Biochemist: How does a binder grip a site that mixes greasy side chains with histidines and carboxylates, which are costly to strip of water? The target is a transcriptional regulator-like protein from Actinomycetes, containing an amidase domain and an AraC-type DNA-binding HTH domain.

Target sequence: MPATLHEHALFAGRPVLGGVHQLNPGIEPHAHDFLEIAVIGSGYGRHVTSQGEHPLRRGQVIVLRPGAWHGFLDCADLTVANCCLSAQALRTELAALYDIPMLRRMLWTDPVASGTHGVAVTTVDPVAAEEAIAEIGLLERDLGADQGRPGRVLGRLVTVLGVLADGRDPERETPESAIHPAVAATIARFEAAPAHPWRLDDLARAVNLDPAYLGRLFGRHVGLTPLGFLARLRAERAATLLAHSTLPAARVGAAVGWDDPTYFARRFRTLVGLTPTEYRRRSRSTAHTEFSASAESTRKSS

Starting minibinder, 67 residues: MKKFDFEGNRMFQMYFKLPLVNLLRKWRRSGYDEANYRVLEEEAKEAADDLGVDGDEFVRQLREHYR

A model of the two together, with the target as the first chain:
């Protein structure tokens, strides 16, 4: 395994997919170019990431940024309710989620923090987890309806996110204020042109602020420096290019704004937990091997 | 012919089944409209690439399995 799954094949123009699944014995490690939220229910299993393996517990909520590598191992009737968000939609019709402080923390700040490799794990109140799993079940039903239910689908997504946000550990710090317009404008610039050689001075000038002040605002609202946030976006795009193209790693780095191949490799490993070469290798060989084993079994059956 | 294990492949079940079955149903509801088939075929072939399988065979087997 690990394959890298493309959102084009999954989303068909919708901003979200989701469902409730029972895993036994699990799903081999993989990556995908979309965001995934997994709510853990009853059963047993282990979650594997670039940081190692960890036992799963009821009430855990796992958020995986696009390009993050993960899997579920040694599962015994493990309930996993997932909600997958299109990376394209997160830049467009779902971008407003970022304006809600706890959703910004859950979807962007926590999983992009230093050392996470694009994976955040939190625990929510068990009642909230059960409610979220039920809502994801309803989302799945609406996604499967013959006539389509885009309004219901969006309403279900927002409800799922709200339930999860309300169920987070009450010991967390007070919610952050609404995002400052200068921070929002800076993020919009990064999203529009992540490969551009942005400089803090230029970003600050564009919003009529002192560079040090913009940096402090960004840290307060996002939890990262402006260029640290940019680096995560670049790494996510690089992960997509590594998985879906044959471009040499140096060309991938240049395409996302890192012209120095050595620097690109170091940044990518820090942000994703794998070197570009390792990431590409795992994205291809394991997916091919997994299908070949399945195809061999099917061949014997016929 | 190699057969894809639609019911046992957990990757397919978790990520691909719902969207592809929806496209298949849409194509059939349209009276087998050619434009809807092209969308189904394109998306199913992209899914086949992600799954590491042959696109043409995957589309054929998908249609047969979820007849």
């Amino acid at each position: 395994m690990p394959a890298t799954l493309h959102e084009h094949a999954l989303f068909a123009g919708r901003p979200v997919l989701g469902g409730v699944h029972q895993l036994n014995p699990g799903i081999e490690p993989h990556a995908h170019d979309f965001l995934e939220i997994a709510v853990i229910g009853s059963g047993y299993g282990r979650h594997v990431t670039s940081q190692g393996e960890h036992p799963l517990r009821r009430g855990q909520v796992i958020v995986l940024r696009p390009g993050a590598w993960h899997g579920f191992l040694d599962c015994a009737d493990l309930t996993v309710a997932n909600c997958c968000l299109s990376a394209q939609a997160l830049r467009t019709e779902l971008a407003a989620l970022y304006d809600i402080p706890m959703l910004r923390r859950m979807l962007w700040t926590d999983p992009v923090a230093s050392g996470t490799h694009g994976v955040a794990v939190t625990t929510v109140d068990p009642v909230a987890a059960e409610e979220a799993i039920a809502e994801i079940g309803l989302l799945e039903r609406d996604l499967g309806a013959d006539q389509g239910r885009p309004g219901r689908v969006l309403g279900r997504l927002v409800t799922v996110l709200g339930v999860l946000a309300d169920g987070r550990d009450p010991e967390r710090e007070t919610p952050e204020s609404a995002i400052h317009p200068a921070v929002a404008a800076t993020i919009a610039r990064f999203e529009a042109a992540p490969a551009h050689p942005w400089r803090l001075d230029d970003l600050a000038r564009a919003v009529n602020l002192d560079p040090a002040y913009l940096g402090r605002l960004f840290g307060r609202h996002v939890g990262l420096t402006p260029l640290g946030f940019l680096a995560r976006l670049r790494a996510e795009r690089a992960a997509t290019l590594l998985a879906h193209s044959t471009l040499p790693a140096a060309r991938v780095g240049a395409a996302v704004g890192w012209d120095d191949p050595t620097y690109f490799a170091r940044r990518f490993r820090t942000l994703v937990g794998l070197t570009p070469t390792e990431y590409r290798r795992r994205s291809r060989s394991t997916a091919h091997t997994e299908f070949s084993a399945s195809a061999e079994s099917t061949r014997k059956s016929s | 012919m190699k057969k894809f294990d639609f019911e046992g492949n957990r990757m397919f079940q978790m990520y691909f089944k719902l969207p592809l079955v929806n496209l298949l149903r849409k194509w059939r509801r349209s009276g087998y409209d050619e434009a809807n088939y092209r969308v189904l075929e394109e998306e199913a072939k992209e899914a086949a690439d992600d799954l590491g399988v042959d696109g043409d065979e995957f589309v054929r087997q998908l249609r047969e399995h979820y007849r």

Structural biologist: The binder approaches mainly with its first helix. All structures and binding effects discussed here are computed, not measured.

Biochemist: The first round is F4L, in a binder loop, where the phenylalanine has no consistent target contact. What happens?

Structural biologist: The predicted effect is negative, and the variant cannot be placed reliably on the target. Interface contacts don't explain this.

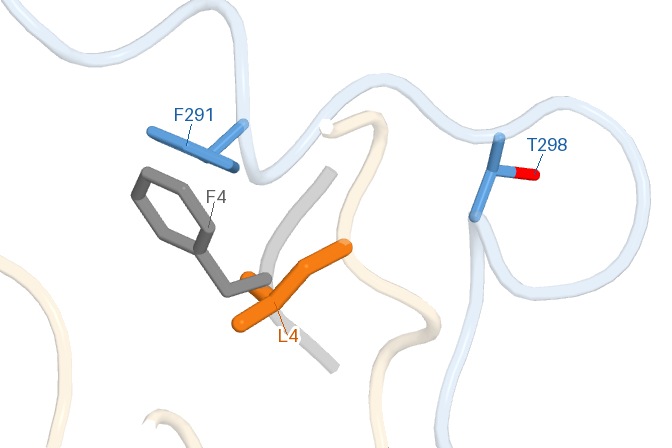
Binder mutation F4L, with the old side chain gray, the new one orange, and target F291 and T298 blue. Dashes in these pictures mark polar contacts in a single prediction; only those that persist from model to model count as bonds in the text.

Biochemist: And F4Q, replacing that same ring with an amide?

Structural biologist: Strongly negative in the prediction, again with an uncertain placement. Since glutamine fares worse than leucine, hydrophobic bulk here may support the binder's own fold.

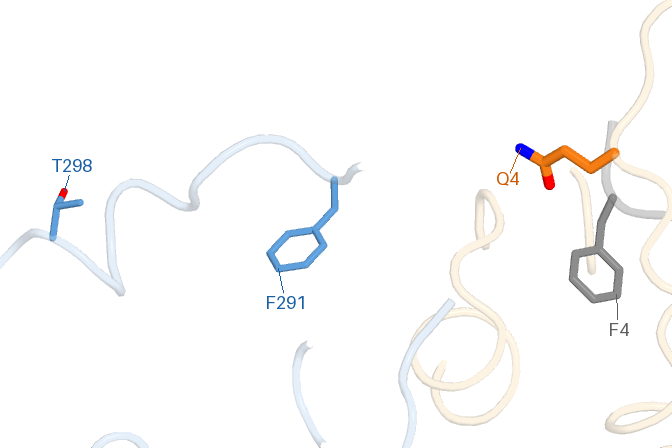
Binder mutation F4Q with target F291 and T298.

Biochemist: In helix 1, binder Y15 lies against target L5, H30, F34, E36 and C84, hydrogen bonding to H30 and E36. What about Y15N?

Structural biologist: It has a negative predicted effect, and no dependable binding arrangement emerges. Asparagine is probably too short to fill the ring's space or reach its polar partners.

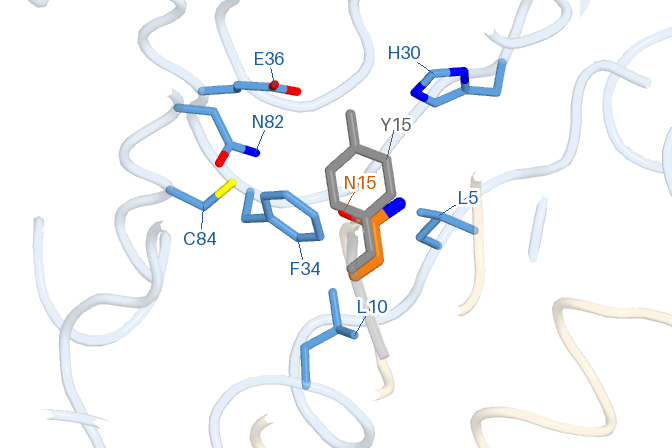
Binder mutation Y15N, overlaid on the earlier design's pose, with target L5, H30, F34, E36 and C84.

Biochemist: In helix 2, binder D50 only grazes target A3. What does D50F do?

Structural biologist: The predicted effect is positive, making this the running best. The phenylalanine rests against target M1, A3, T4 and L5. A ring can presumably bury surface along this N-terminal stretch, whereas aspartate prefers to stay hydrated.

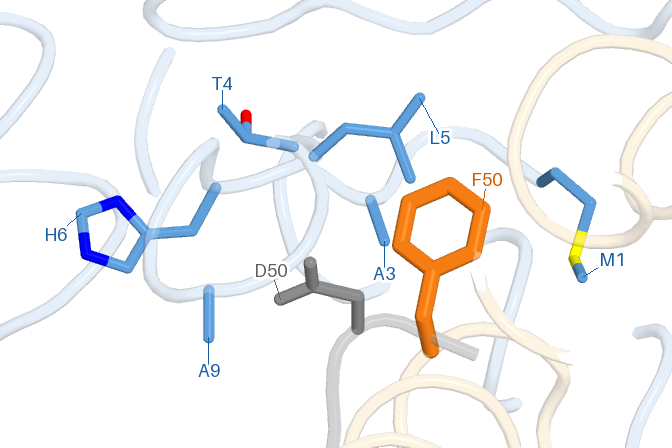
Binder mutation D50F with target M1, A3, T4 and L5.

Biochemist: Binder M14, in helix 1, touches target H21, L23, I27 and V80. How does M14N fare?

Structural biologist: A large negative effect is predicted, and the binder's position becomes uncertain. A short amide likely covers this mostly nonpolar patch poorly.

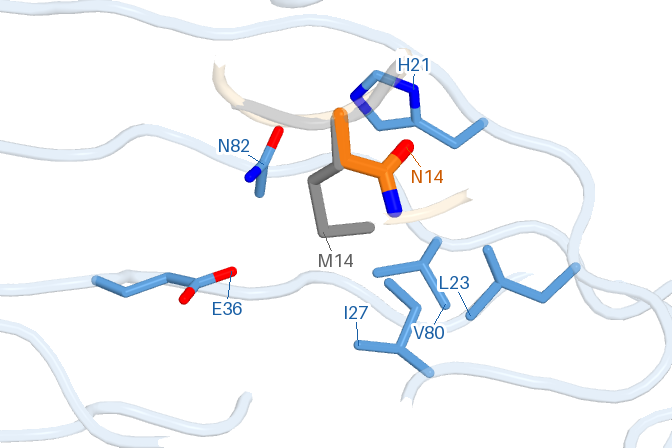
Binder mutation M14N, overlaid on the earlier design's pose, with target H21, L23, I27 and V80.

Biochemist: Suppose Y15N comes on top of D50F, again removing the ring that bonds to target H30 and E36?

Structural biologist: Against the running best, the predicted effect is strongly negative, with no trustworthy placement. Binder F50 apparently cannot make up for the missing tyrosine.

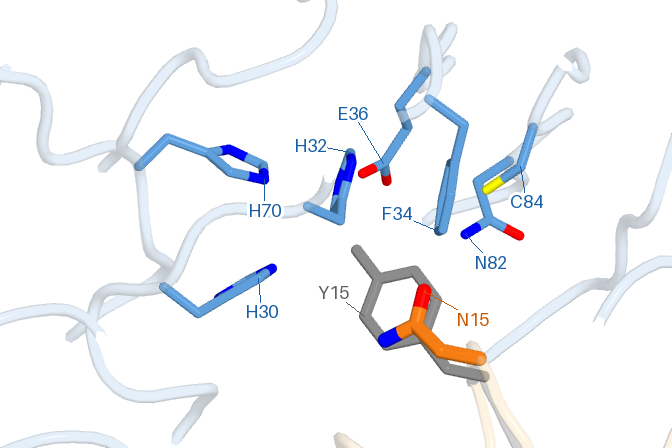
Binder mutation Y15N with target H30, H32, F34, E36 and H70.

Biochemist: Binder E42, in helix 2, has no regular partner on the target. What about E42T?

Structural biologist: The prediction is neutral, so glutamate stays. Threonine finds no lasting contact either, which may be why losing the charge matters little.

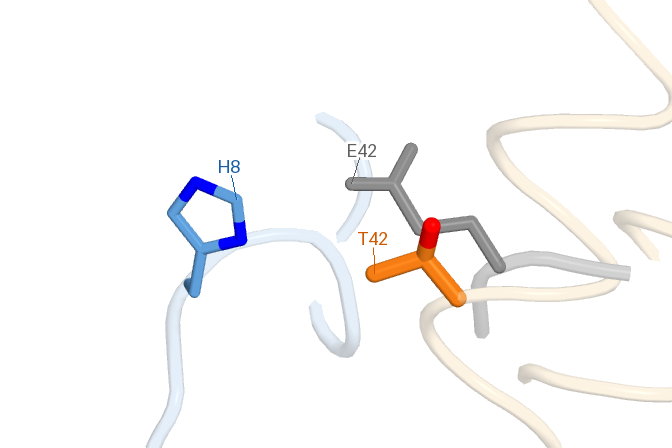
Binder mutation E42T with target H8.

Biochemist: What does M14Y do, replacing the methionine beside target H21, L23, I27 and V80?

Structural biologist: Its predicted effect is positive, and the running best becomes M14Y+D50F. The tyrosine contacts target H21, I27, E36, V80 and N82 and hydrogen bonds to E36, while binder Y15 gains a hydrogen bond to target H32. The ring seems to preserve nonpolar packing while delivering a hydroxyl to the carboxylate.

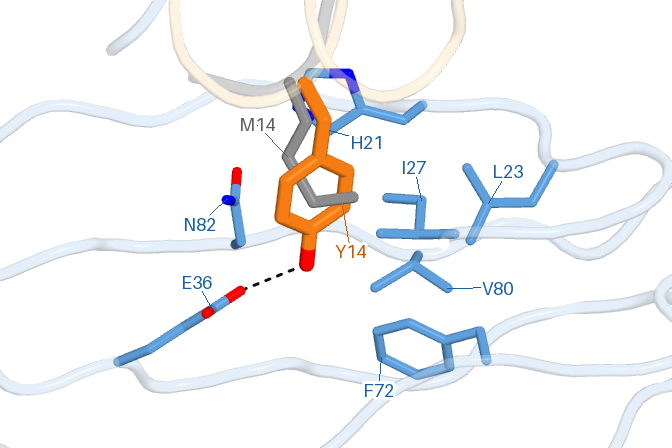
Binder mutation M14Y with target H21, I27, E36, V80 and N82.

Biochemist: Y14F removes the hydroxyl that bonds to target E36. What follows?

Structural biologist: A negative predicted effect. Phenylalanine meets target H21, L23, I27, V80 and N82, but the E36 bond disappears, as does the bond from binder Y15 to target H32. That suggests the hydroxyl itself contributes.

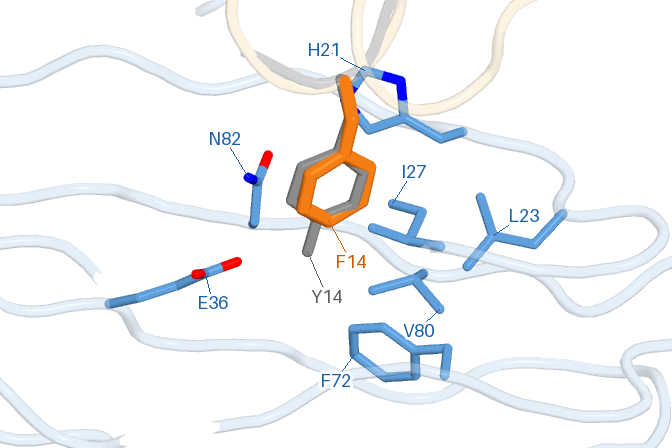
Binder mutation Y14F with target H21, L23, I27, E36 and V80.

Biochemist: And Y14V, putting a branched side chain where tyrosine spans target H21, I27, E36, V80 and N82?

Structural biologist: This round also comes out negative in the prediction, so tyrosine stays. Valine reaches only target H21 and I27, and binder Y15 again loses its bond to target H32. Hydrophobicity alone appears unable to match tyrosine's reach and hydrogen bonding.

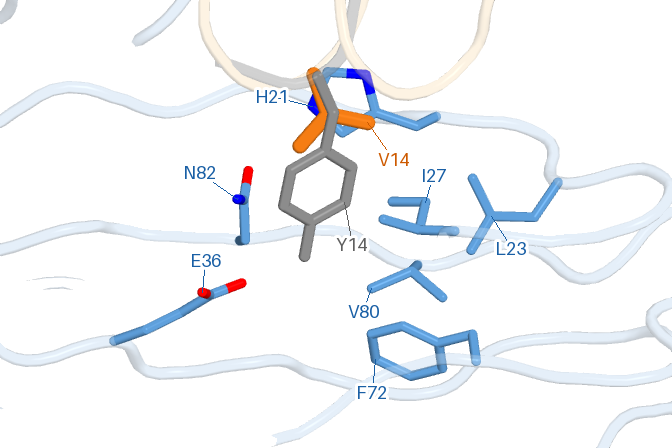
Binder mutation Y14V with target H21, I27, E36, V80 and N82.

Biochemist: Binder L51, in helix 2, just brushes target M1. What about L51M?

Structural biologist: Essentially no change is predicted, and leucine is retained. Methionine makes no persistent target contact. A salt bridge appears between binder R25 and target D146, without evident benefit.

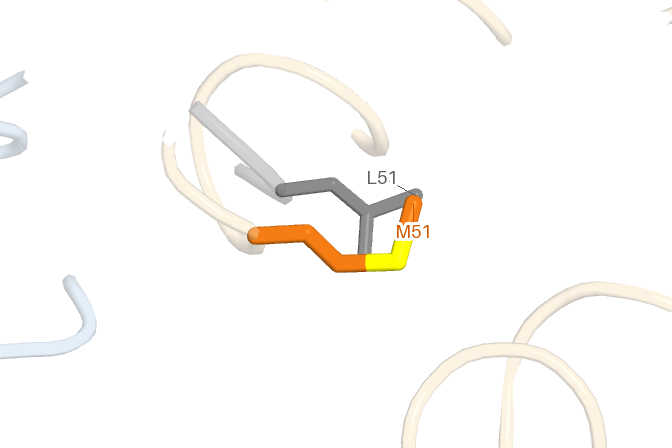
Binder mutation L51M, with no target residue near enough to draw.

Biochemist: Binder Q13, in helix 1, lightly touches target H21. How does Q13Y do?

Structural biologist: The predicted effect is negative. Tyrosine likewise only skims target H21, while binder M11 gains contact with target E28 and binder R25 pairs with target D146. These contacts leave the decline unexplained.

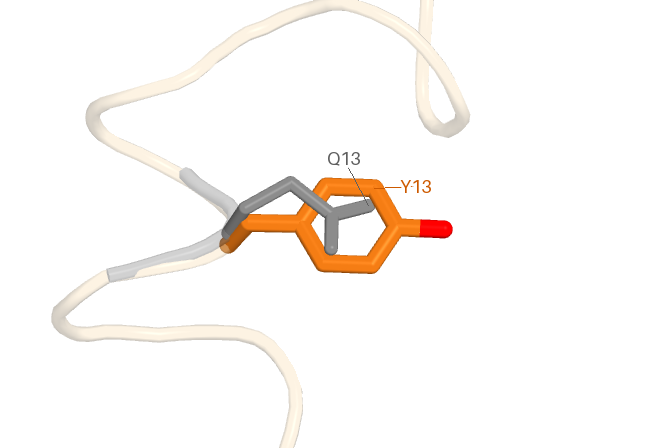
Binder mutation Q13Y, with no target residue near enough to draw.

Biochemist: On the same helix, binder M11 leans on target I27 and H30. What happens with M11E?

Structural biologist: Here the predicted effect is large and negative. Glutamate keeps target I27 and hydrogen bonds to the backbone of target E28, but loses H30. Binder R29 also loses its bond to the backbone of target D146, and binder F50 its contact with target T4. Partly burying a charge probably costs more than the new bond repays.

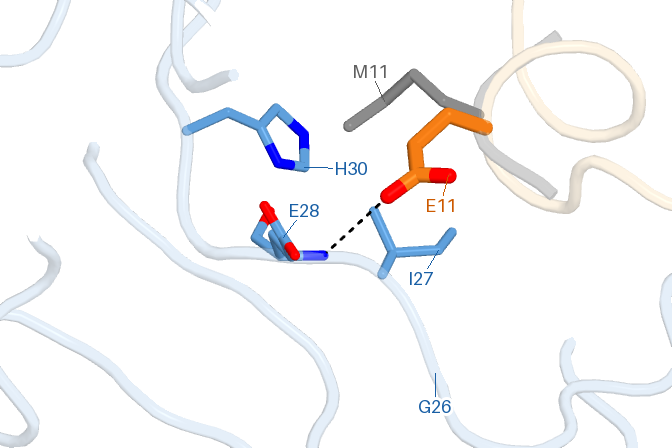
Binder mutation M11E with target G26, I27, E28 and H30.

Biochemist: E42D shortens the helix 2 glutamate that lacks a stable target contact. What is the result?

Structural biologist: Neutral, by the prediction, and the running best stands. Aspartate doesn't engage the target either, so this position seems fairly tolerant.

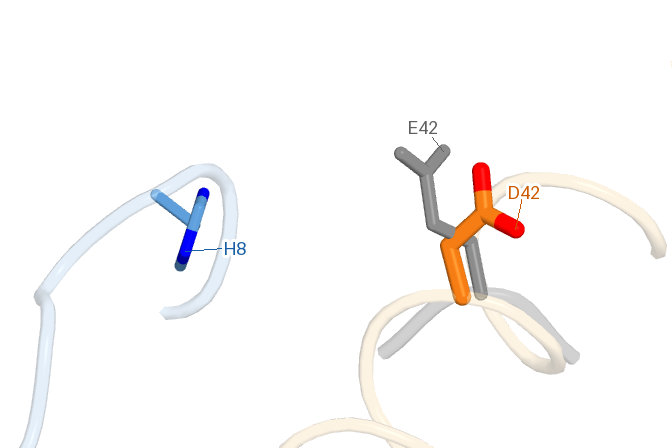
Binder mutation E42D with target H8.

Biochemist: Binder D49, also in helix 2, has glancing contact with target P2 and H288. And D49L?

Structural biologist: The prediction is about level, so the mutation is left behind. Leucine merely grazes target H288, presumably burying too little surface to help.

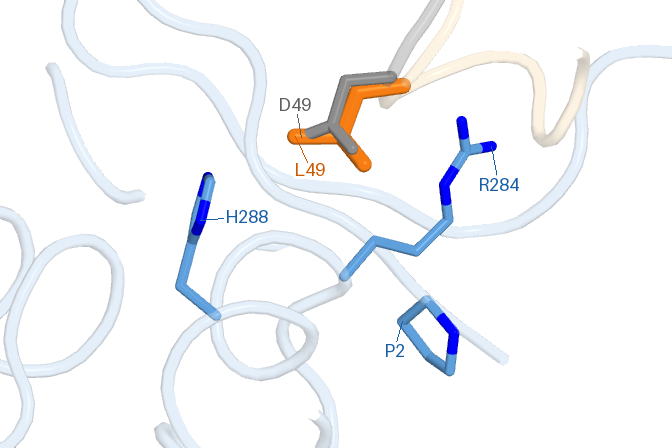
Binder mutation D49L with target P2, R284 and H288.

Biochemist: Binder E43, in helix 2, sits against target A9 and hydrogen bonds to the backbone of A9 and L10. What does E43A do?

Structural biologist: The predicted effect is positive, and it joins the running best. Alanine gives up those bonds but still touches target A9, which binder E42 now contacts too. A methyl group may allow a closer fit while avoiding the cost of dehydrating a carboxylate.

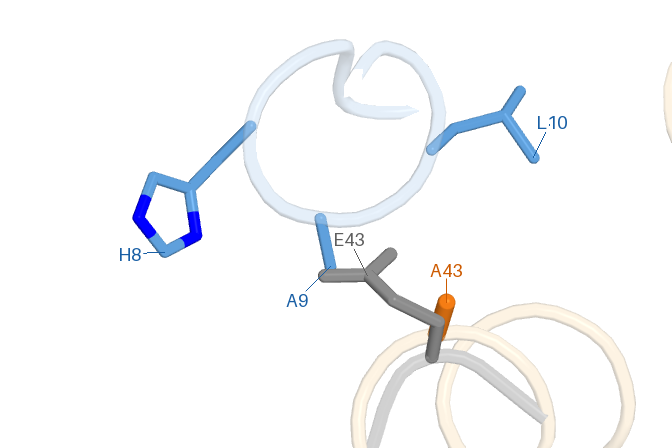
Binder mutation E43A with target H8, A9 and L10.

Biochemist: Which design is best overall?

Structural biologist: M14Y+E43A+D50F, which has a confidently modelled interface and a strongly positive predicted effect relative to the start.

Its sequence: MKKFDFEGNRMFQYYFKLPLVNLLRKWRRSGYDEANYRVLEEAAKEAADFLGVDGDEFVRQLREHYR

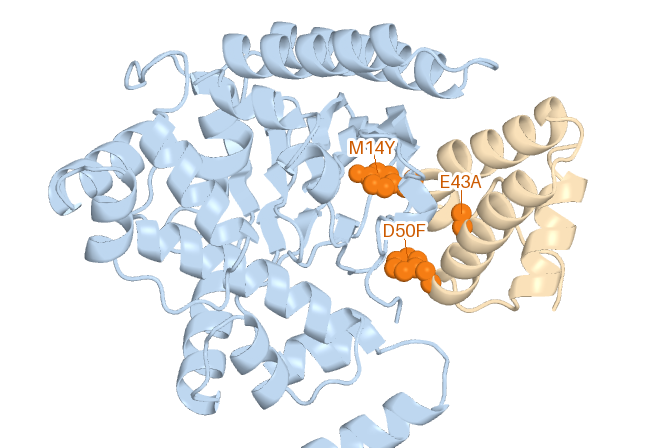
The whole final complex, with the target pale blue, the binder pale orange, and the side chains changed by M14Y+E43A+D50F as orange spheres.

Biochemist: So what does this target want from a binder?

Structural biologist: The predictions favor tyrosines at binder positions 14 and 15. Their rings cover nonpolar surface, both hydrogen bond to target E36, and Y15 also bonds to target H30, H32 and H70. They also favor methionine at binder position 11 against target I27, a small side chain at 43 against target A9, and phenylalanine at 50 against target A3, T4, L5 and H30.

Other modelled contacts are untested by mutation. Binder F16, L18 and P19 together cover target L5, L10, L17 and L143, binder N22 bonds to the backbone of target L143, and binder R25 and R29 form salt bridges with target D146.

On the binder, the predictions argue against asparagine at 14 or 15, losing the hydroxyl at 14, a carboxylate at 11, tyrosine at 13, and trading F4 for leucine or glutamine. Hydrophobic additions seem to pay where they can actually pack, and hydrogen bonds where they don't require burying a binder charge.